Scientist: The target is the KH type-2 domain of small ribosomal subunit protein uS3 from Thermotoga maritima, and the binder is an antibody Fv.

Target sequence: IRKIIKNKYYHAGISEIYVERPDAERINITVKTARPGIIIGRKGSEITSLREELERKFNRRVVINIEEIK

Starting binder: VH: QVQLVESGGGVVRPGRSLRLSCAASGFTFSDHGMNWVRQAPGKGLEWVAYINRPGNKKYYRDSVKGRFTISRDDSKNTLYLQMNSLRTEDTAVYYCARFKDDGGGDEDPEDNRAVWGLGTTVTVSS VL: DIVMTQSPLSLSVTPGEPASISCRSSQSARNQYNFTAFDWYLQKPGHSPQLLIYLISDRASGVPDRFSGSGSGTEYTLKISRVEAEDVGVYYCMQEHDDSSTFGQGTKLEIK

The two are predicted to dock like this:
């Protein structure tokens, strides 16, 4: 998971990626970044595509939270 | 160098159709969401439509829903706007635009900057 | 319907003096990701729009540091600390929403 996000959005200034598995069906991801717009995209297009890709690869429900580093 | 070139504008009567094209070059077109923005003579900018980089999400301003269709052909690096049932209120210069940070396909900061074409003029008059 | 209201609609400034343009949104700019995409554009006479400020306060590449943006919630401001002749044109705010983008009506800046 961390590798996929870092490879795709390395230019976003990611400082940390937290991955939590609250149960067997869910993955919660928190990405701390200097440039959240790159990961979110206009109208959420990038983050939606990322969530869908991760759900397909891991067969789990994925929630992605983006936190800006100021 | 990154470039967007619009074409397909013209003068038509109300109720007719036009198809606008936007040729993209100098960047990986398939990595970016794309927009159409218009500007009526002497008026401000007005967002018209958006298509995401896979092409499976399309959004429209309310006044063009059902009449306009945005599409893309990534093999030809081309964005399209099909405009049906044109009205005099649709008269404008139509810009093809890549907004900043809509896509992240490349390490180059220039791949994430905003890019606008020069526009193509659509005139709808009786 | 989301409406972006700019103030003033027209501004005449002596070179070297500051200018301030405000933009008010009818709805909060914060999207479903708790994130605000709010931009400022300049359209110089006879040209396509060019991005000045994105994400409320970040300057686009090549934009002088005399341009600054601020704001939160429904109110946003573009400031020019010292206006120069090359700053003439129409300024637009733009707010991203989940399924649309909205421009303000524009502010024409002229040199006095």
């Amino acid at each position: 998971i961390r590798k996929i996000i870092k490879n795709k959005y390395y230019h976003a200034g990611i400082s940390e990626i937290y991955v939590e598995r609250p149960d067997a069906e869910r993955i919660n991801i928190t990405v701390k970044t200097a440039r959240p717009g790159i990961i979110i995209g206009r109208k959420g297009s990038e983050i939606t595509s990322l969530r869908e890709e991760l759900e397909r690869k891991f067969n789990r429900r994925v929630v992605i939270n983006i936190e800006e580093i100021k | 160098q990154v470039q967007l070139v619009e074409s397909g504008g013209g003068v038509v009567r109300p109720g007719r159709s036009l198809r606008l094209s936007c040729a993209a070059s100098g960047f990986t077109f398939s990595d970016h969401g794309m927009n159409w923005v218009r500007q009526a003579p002497g008026k401000g900018l007005e967002w018209v439509a958006y298509i995401n980089r896979p092409g499976n999400k399309k959004y429209y301003r309310d006044s063009v829903k059902g009449r306009f269709t945005i599409s893309r052909d990534d093999s030809k690096n081309t964005l399209y706007l099909q405009m049906n049932s044109l009205r005099t209120e649709d008269t404008a210069v139509y810009y093809c635009a890549r907004f900043k940070d809509d896509g992240g396909g490349d390490e180059d900061p220039e791949d994430n900057r905003a890019v606008w074409g020069l526009g193509t003029t659509v005139t709808v008059s009786s | 319907d989301i409406v972006m209201t700019q103030s003033p609609l027209s501004l005449s400034v002596t070179p070297g003096e500051p200018a301030s343009i405000s933009c008010r949104s009818s709805q909060s700019a914060r999207n479903q990701y708790n994130f605000t995409a709010f931009d400022w554009y300049l359209q110089k006479p006879g040209h396509s729009p060019q991005l000045l400020i994105y994400l409320i306060s970040d300057r686009a590449s090549g934009v002088p540091d005399r341009f600054s943006g601020s704001g939160s919630g429904t109110e946003y401001t573009l400031k020019i600390s010292r206006v120069e002749a090359e700053d003439v044109g129409v300024y637009y705010c733009m707010q991203e929403h989940d399924d649309s983008s909205t421009f303000g009506q524009g502010t024409k800046l002229e040199i006095k």

What is the site like?

Colleague: The structures and binding effects here are all computed, not measured. Numbering runs sequentially along each chain. The site centres on a target loop carrying Arg42 and Lys43, flanked by helices. Light Asp39 forms a salt bridge with Arg42, and light Glu96 with both. Each variant is compared with the template, the best design so far.

Scientist: Are lysine in place of light Asp98 and tyrosine in place of light Ser100, both in CDR-L3, harmful or helpful?

Colleague: Harmful, by prediction, so the template stays. Both original residues only graze target Lys43. The variant cannot be placed reliably, so its contacts offer no explanation, though a new lysine near Lys43 might be repelled.

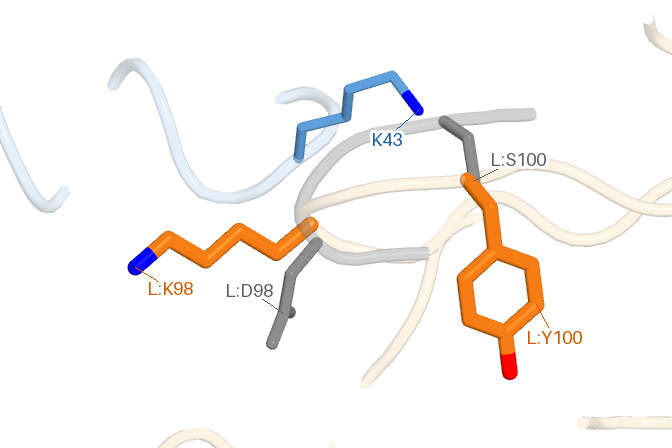
Light Lys98 and Tyr100 in place of Asp98 and Ser100 near target Lys43, with old side chains gray, new ones orange and target residues blue. Throughout, dashed lines are the polar contacts of just the one model drawn; the discussion ignores those that don't recur across predictions.

Scientist: Would you expect glutamate in place of heavy Tyr50 in CDR-H2, with glutamine in place of light framework Tyr54, to destabilise the complex?

Colleague: Yes, it is likely destabilised, and neither is kept. Heavy Tyr50 rests against target Lys43, while light Tyr54 has no consistent contact. The new pose is uncertain, so losing an aromatic surface beside that lysine is only a possible cause.

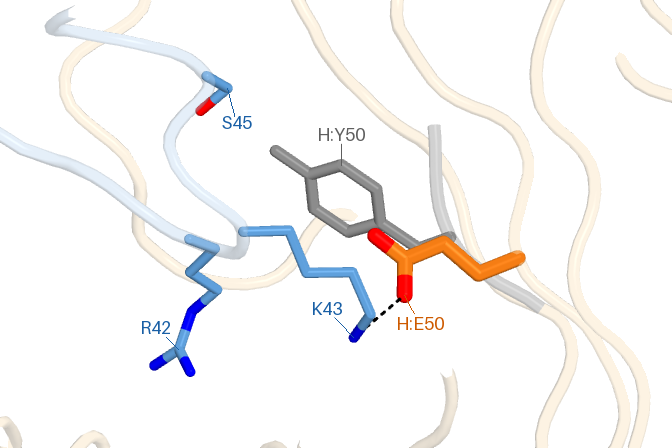
Glutamate in place of heavy Tyr50, with target Arg42, Lys43 and Ser45.

Scientist: Assess whether glutamine in place of heavy Gly33 in CDR-H1, with phenylalanine in place of heavy Asp102 in CDR-H3, damages binding.

Colleague: It doesn't; predicted binding improves greatly, and this becomes the template. Where glycine had no steady contact, Gln33 hydrogen-bonds to target Ser45 and the backbone of Arg42. Asp102 lay against Arg42 alone, whereas Phe102 also covers target Gly37, Ile38 and Gly41. The backbone of light Ser100 gains a hydrogen bond to target Lys43. Both polar anchoring and nonpolar burial may contribute, but their shares cannot be separated.

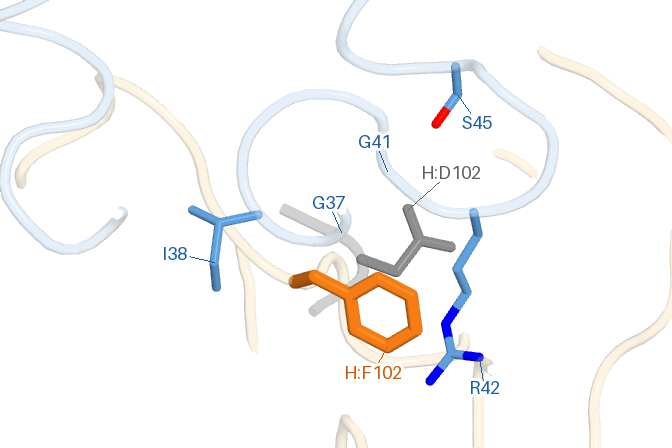
Phenylalanine in place of heavy Asp102, with target Gly37, Ile38, Gly41, Arg42 and Ser45.

Scientist: Is weaker binding predicted with valine in place of heavy Gly104 in CDR-H3 and tyrosine in place of light Glu96 in CDR-L3?

Colleague: Yes, far weaker binding is predicted, so the template stands. Gly104 only brushes target Lys8, Tyr9 and His11, but Glu96 pairs with the charges of target Arg42 and Lys43. No dependable pose emerges. Tyrosine cannot form those salt bridges, a plausible cause, though valine may also strain its loop.

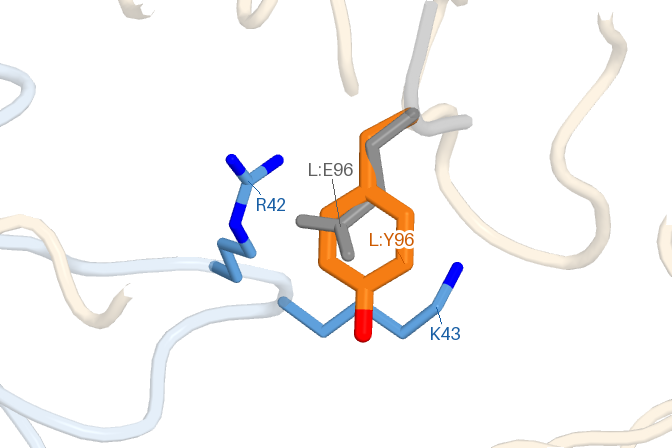
Tyrosine in place of light Glu96, with target Arg42 and Lys43.

Scientist: Is proline in place of heavy Glu107 in CDR-H3, with phenylalanine in place of light Ala37 in CDR-L1, harmful or helpful?

Colleague: Helpful in the model, and both enter the template. Neither old residue held a steady contact. Pro107 now meets target His11 and Ile38, and Phe37 lies across target Gly37, Ile40, Gly41 and Arg42, where the glycines probably leave room for a ring. Heavy Asp106 also reaches His11. In exchange, heavy Phe102 leaves those glycines and heavy Arg53 loses a hydrogen bond to target Ser49. The gain belongs to the pair.

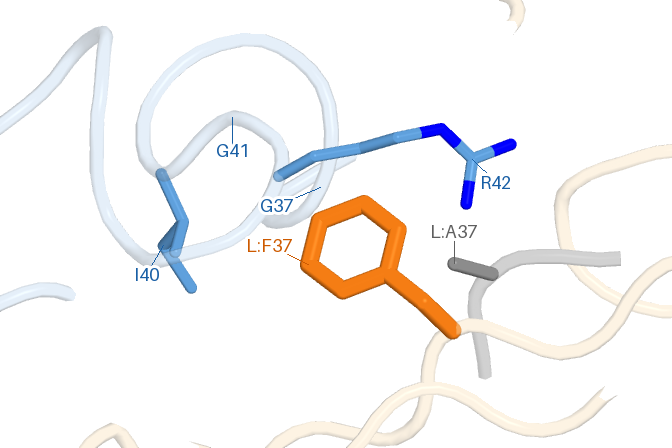
Phenylalanine in place of light Ala37, with target Gly37, Ile40, Gly41 and Arg42.

Scientist: Would you expect lysine in place of heavy Arg53 in CDR-H2, with valine in place of heavy Lys100 in CDR-H3, to destabilise the complex?

Colleague: Yes, it is likely destabilised, so both are dropped. Position 53 keeps its salt bridge to target Glu46, and the backbone at 100 still hydrogen-bonds to target Arg42. The contacts don't explain the decline.

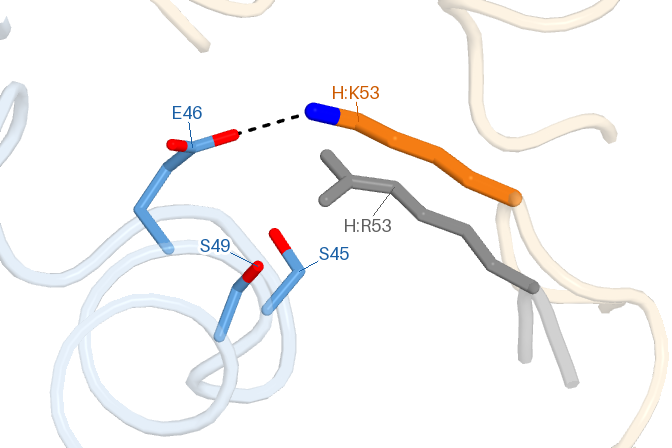
Lysine in place of heavy Arg53, with target Ser45, Glu46 and Ser49.

Scientist: Assess whether lysine in place of heavy Arg53 damages binding on its own.

Colleague: It doesn't; predicted binding holds steady, and the template keeps arginine. Either positive side chain pairs with target Glu46. That points to heavy Val100 as the previous variant's liability, perhaps because its branched side chain alters the loop's shape.

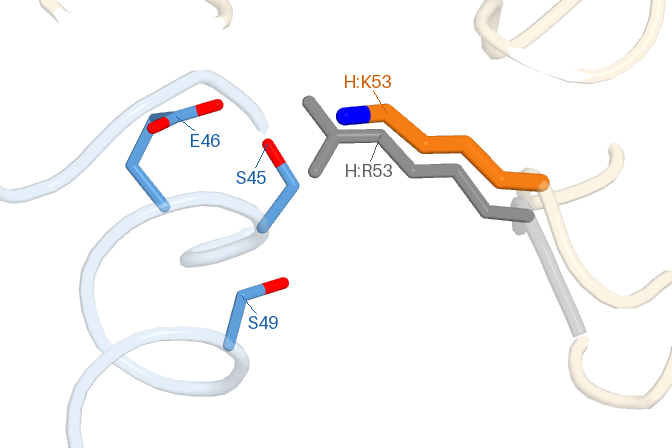
Lysine in place of heavy Arg53 as a lone substitution, with target Ser45, Glu46 and Ser49.

Scientist: Is weaker binding expected with histidine in place of heavy Phe102 and tryptophan in place of light Ser101 in CDR-L3?

Colleague: Yes, much weaker binding is expected, and neither is kept. His102 touches and hydrogen-bonds to target Arg42 but gives up phenylalanine's contact with Ile38. Trp101 leans on target Lys43 without serine's hydrogen bond. Lost nonpolar contact, crowding by tryptophan, or both could be responsible.

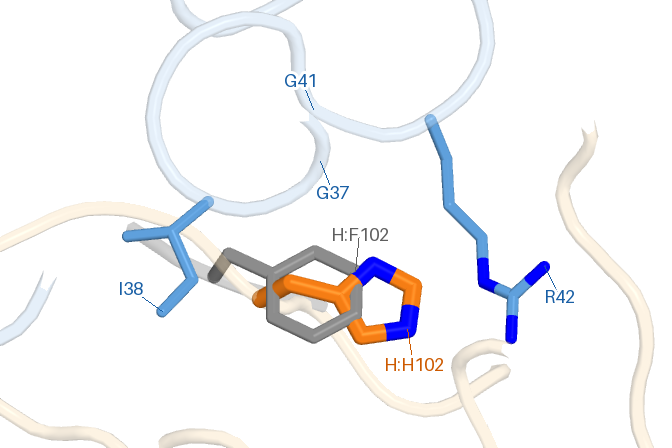
Histidine in place of heavy Phe102, with target Gly37, Ile38, Gly41 and Arg42.

Scientist: Are glutamate in place of light Asp39 in CDR-L1 and threonine in place of light Glu96 harmful or helpful?

Colleague: Very harmful, by prediction; the template is unchanged. Glu39 preserves the salt bridge to target Arg42. Thr96 hydrogen-bonds to Arg42 but loses the salt bridges to it and Lys43, along with a bond to the Lys43 backbone. Heavy Arg53 also loses its pairing with target Glu46. As with tyrosine at 96, the missing charge is a likely cause, though neither variant isolates it.

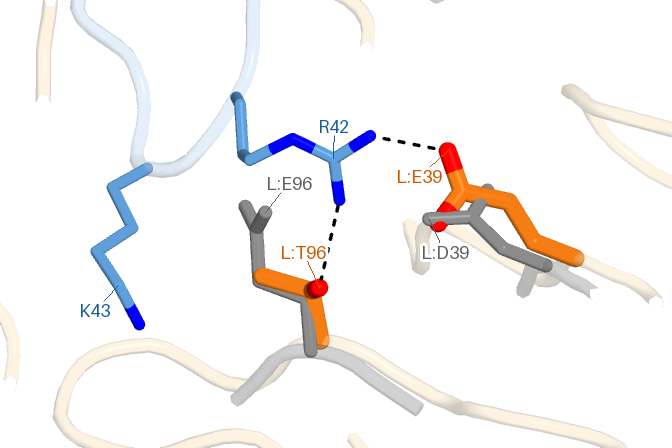
Light Glu39 and Thr96 in place of Asp39 and Glu96, with target Arg42 and Lys43.

Scientist: Would you expect tyrosine in place of heavy Gly105 in CDR-H3, with valine in place of light Ser101, to destabilise the complex?

Colleague: No, stability likely stays about the same, and so the template remains. Gly105 only skimmed the target, whereas Tyr105 lies against its Asn7, Lys8 and Tyr10 and bonds through the backbone to His11. However, Val101 loses the hydrogen bond to target Lys43, and heavy Asp106 leaves His11. Gains and losses may cancel.

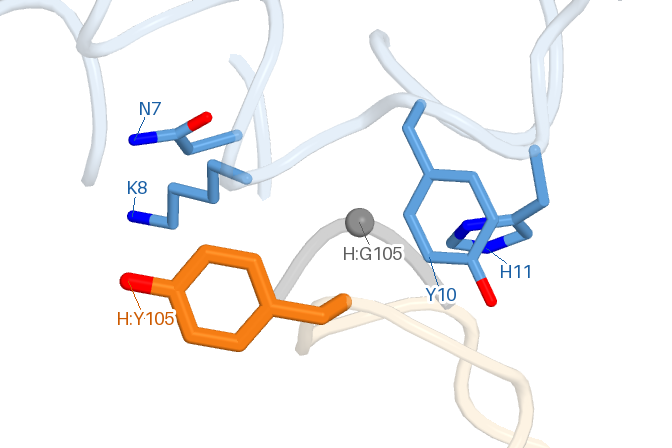
Tyrosine in place of heavy Gly105, the old binder overlaid on the new pose, with target Asn7, Lys8, Tyr10 and His11.

Scientist: Assess whether methionine in place of light Asp58 in CDR-L2, with tryptophan in place of light Ser100, damages binding.

Colleague: It does; predicted binding suffers, and both are dropped. Met58 touches target Arg35 but cannot replace aspartate's salt bridge there. Trp100 retains the backbone bond to target Lys43. Elsewhere, light Phe37 leaves target Ile40, and heavy Arg53 trades its bridge to target Glu46 for a hydrogen bond to Ser49. Poorer charge pairing may be the cost, though tryptophan's bulk could contribute.

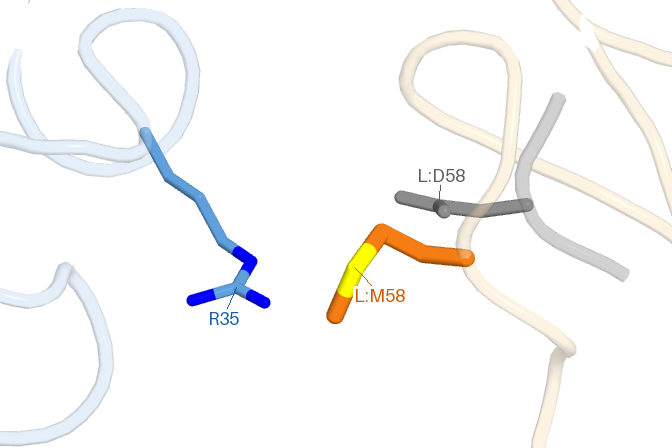
Methionine in place of light Asp58, with target Arg35.

Scientist: Is weaker binding predicted with glutamine in place of heavy Pro107?

Colleague: No; better binding is predicted, and this becomes the template. Proline sat against target His11 and Ile38. Glutamine contacts Tyr10 and His11 and hydrogen-bonds to the target backbone at Asn7 and Lys8. The backbone of heavy Gly104 gains a bond to target Glu46, while heavy Asp106 leaves His11. The amide probably helps by donating hydrogen bonds, which proline cannot do.

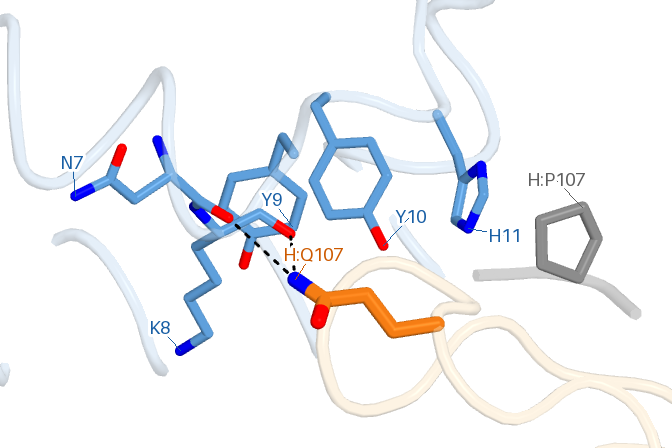
Glutamine in place of heavy Pro107, the old binder overlaid on the new pose, with target Asn7 through His11.

Scientist: Are tyrosine in place of heavy Phe102 and glutamate in place of heavy Gly104 harmful or helpful?

Colleague: Harmful in the model, so neither stays. Tyr102 keeps the contact with target Ile38 and adds a hydrogen bond to Arg42. Glu104 meets target Lys8 but loses the backbone bond to Glu46, and heavy Gln107 loses its bonds to the target backbone. Glycine may permit a loop shape that supports these bonds, but its effect isn't isolated.

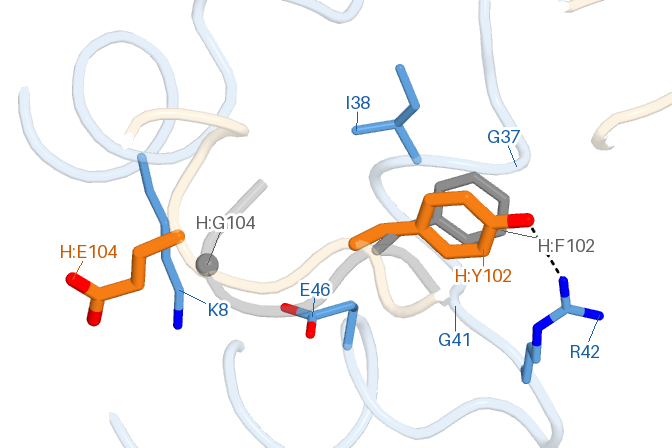
Heavy Tyr102 and Glu104 in place of Phe102 and Gly104, with target Lys8, Ile38, Arg42 and Glu46.

Scientist: Would you expect tyrosine in place of heavy Gln107 to destabilise the complex?

Colleague: Yes, it is likely destabilised, and glutamine stays. Tyrosine retains only the contact with target His11, and heavy Gly104 loses its bond to target Glu46. Heavy Gly105 gains a backbone-to-backbone bond with target Lys8, and heavy Phe99 meets target Arg42, but these apparently don't make up for the amide's hydrogen bonds.

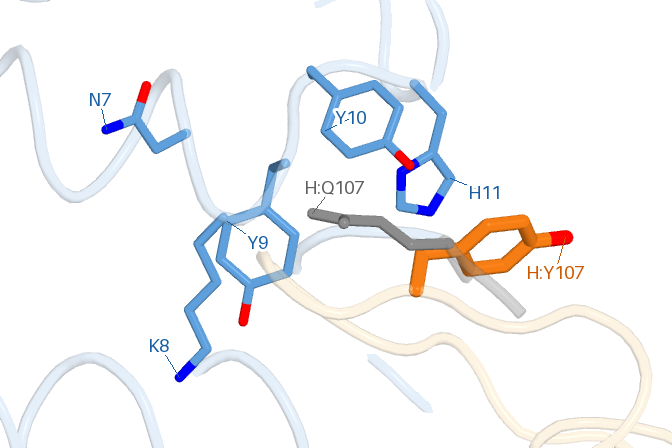
Tyrosine in place of heavy Gln107, with target Asn7 through His11.

Scientist: Assess whether tyrosine in place of heavy Asp101 and leucine in place of heavy Gln107, both in CDR-H3, damage binding.

Colleague: They do; predicted binding suffers, and the template holds. Asp101 touched target Arg42 and bonded to its backbone, whereas Tyr101 bonds to Glu46. Leu107 keeps only target His11. Heavy Phe102 shifts from target Ile38 to Arg42, and heavy Gly104 loses its Glu46 bond. This fits a preference for the amide at 107, though Tyr101 may share the blame.

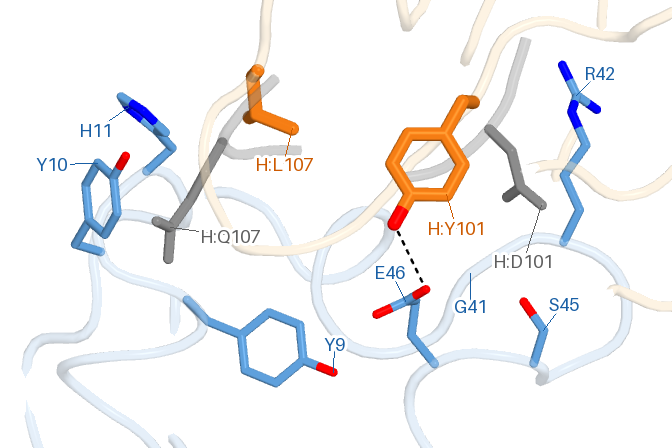
Heavy Tyr101 and Leu107 in place of Asp101 and Gln107, with target Tyr10, His11, Arg42 and Glu46.

Scientist: Is weaker binding expected with histidine in place of heavy Arg53 and phenylalanine in place of heavy Tyr59, both in CDR-H2?

Colleague: No, comparable binding is expected, and the template is retained. In this template Arg53 only grazes target Glu46 and Ser49, so histidine's lack of steady contact probably costs little. Phe59 rests on target Lys43 as tyrosine did, suggesting the hydroxyl is dispensable.

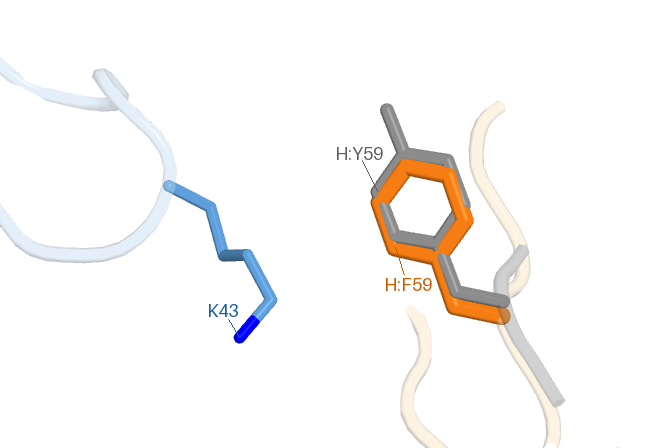
Phenylalanine in place of heavy Tyr59, with target Lys43.

Scientist: Which design ranks best overall?

Colleague: The one with heavy Gln33, Phe102 and Gln107 and light Phe37. It is predicted to bind far better than the start, with a confidently modelled interface.

Its sequence: VH: QVQLVESGGGVVRPGRSLRLSCAASGFTFSDHQMNWVRQAPGKGLEWVAYINRPGNKKYYRDSVKGRFTISRDDSKNTLYLQMNSLRTEDTAVYYCARFKDFGGGDQDPEDNRAVWGLGTTVTVSS VL: DIVMTQSPLSLSVTPGEPASISCRSSQSARNQYNFTFFDWYLQKPGHSPQLLIYLISDRASGVPDRFSGSGSGTEYTLKISRVEAEDVGVYYCMQEHDDSSTFGQGTKLEIK

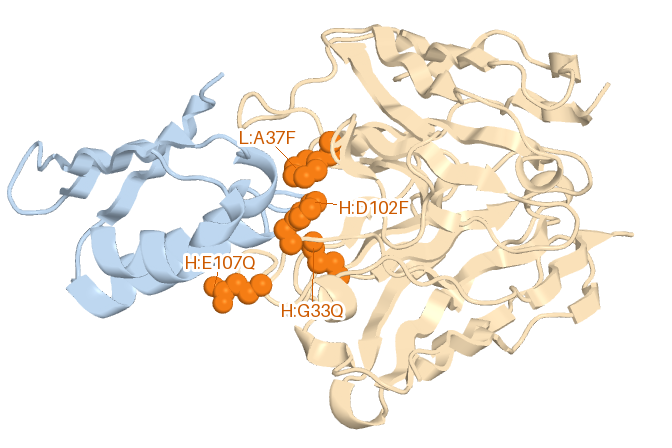
The whole final complex, with the target pale blue, the binder pale orange and side chains that differ from the start as orange spheres.

Scientist: What does this target want from a binder?

Colleague: The predictions favor acidic partners for its positive charges: light Asp39 and Glu96 around target Arg42 and Lys43, and light Asp58 at target Arg35. Beside Lys43, they favor rings at heavy 50 and 59 and a small residue at light 101. Aromatics at light 33, 35 and 37 and heavy 102 cover the target surface around Gly37, Ile38 and Ile40. Glutamines at heavy 33 and 107, along with heavy Asp101, bond to exposed target backbone, with the clearest evidence at 107.

Heavy 53 appears tolerant. The predictions argue against removing those acids, putting valine at heavy 100, replacing heavy Gly104, adding bulky rings at light 100 or 101, making heavy Phe102 more polar, or exchanging heavy Gln107 for a hydrophobic residue. Most of these cautions come from paired substitutions, so each position's share remains an inference.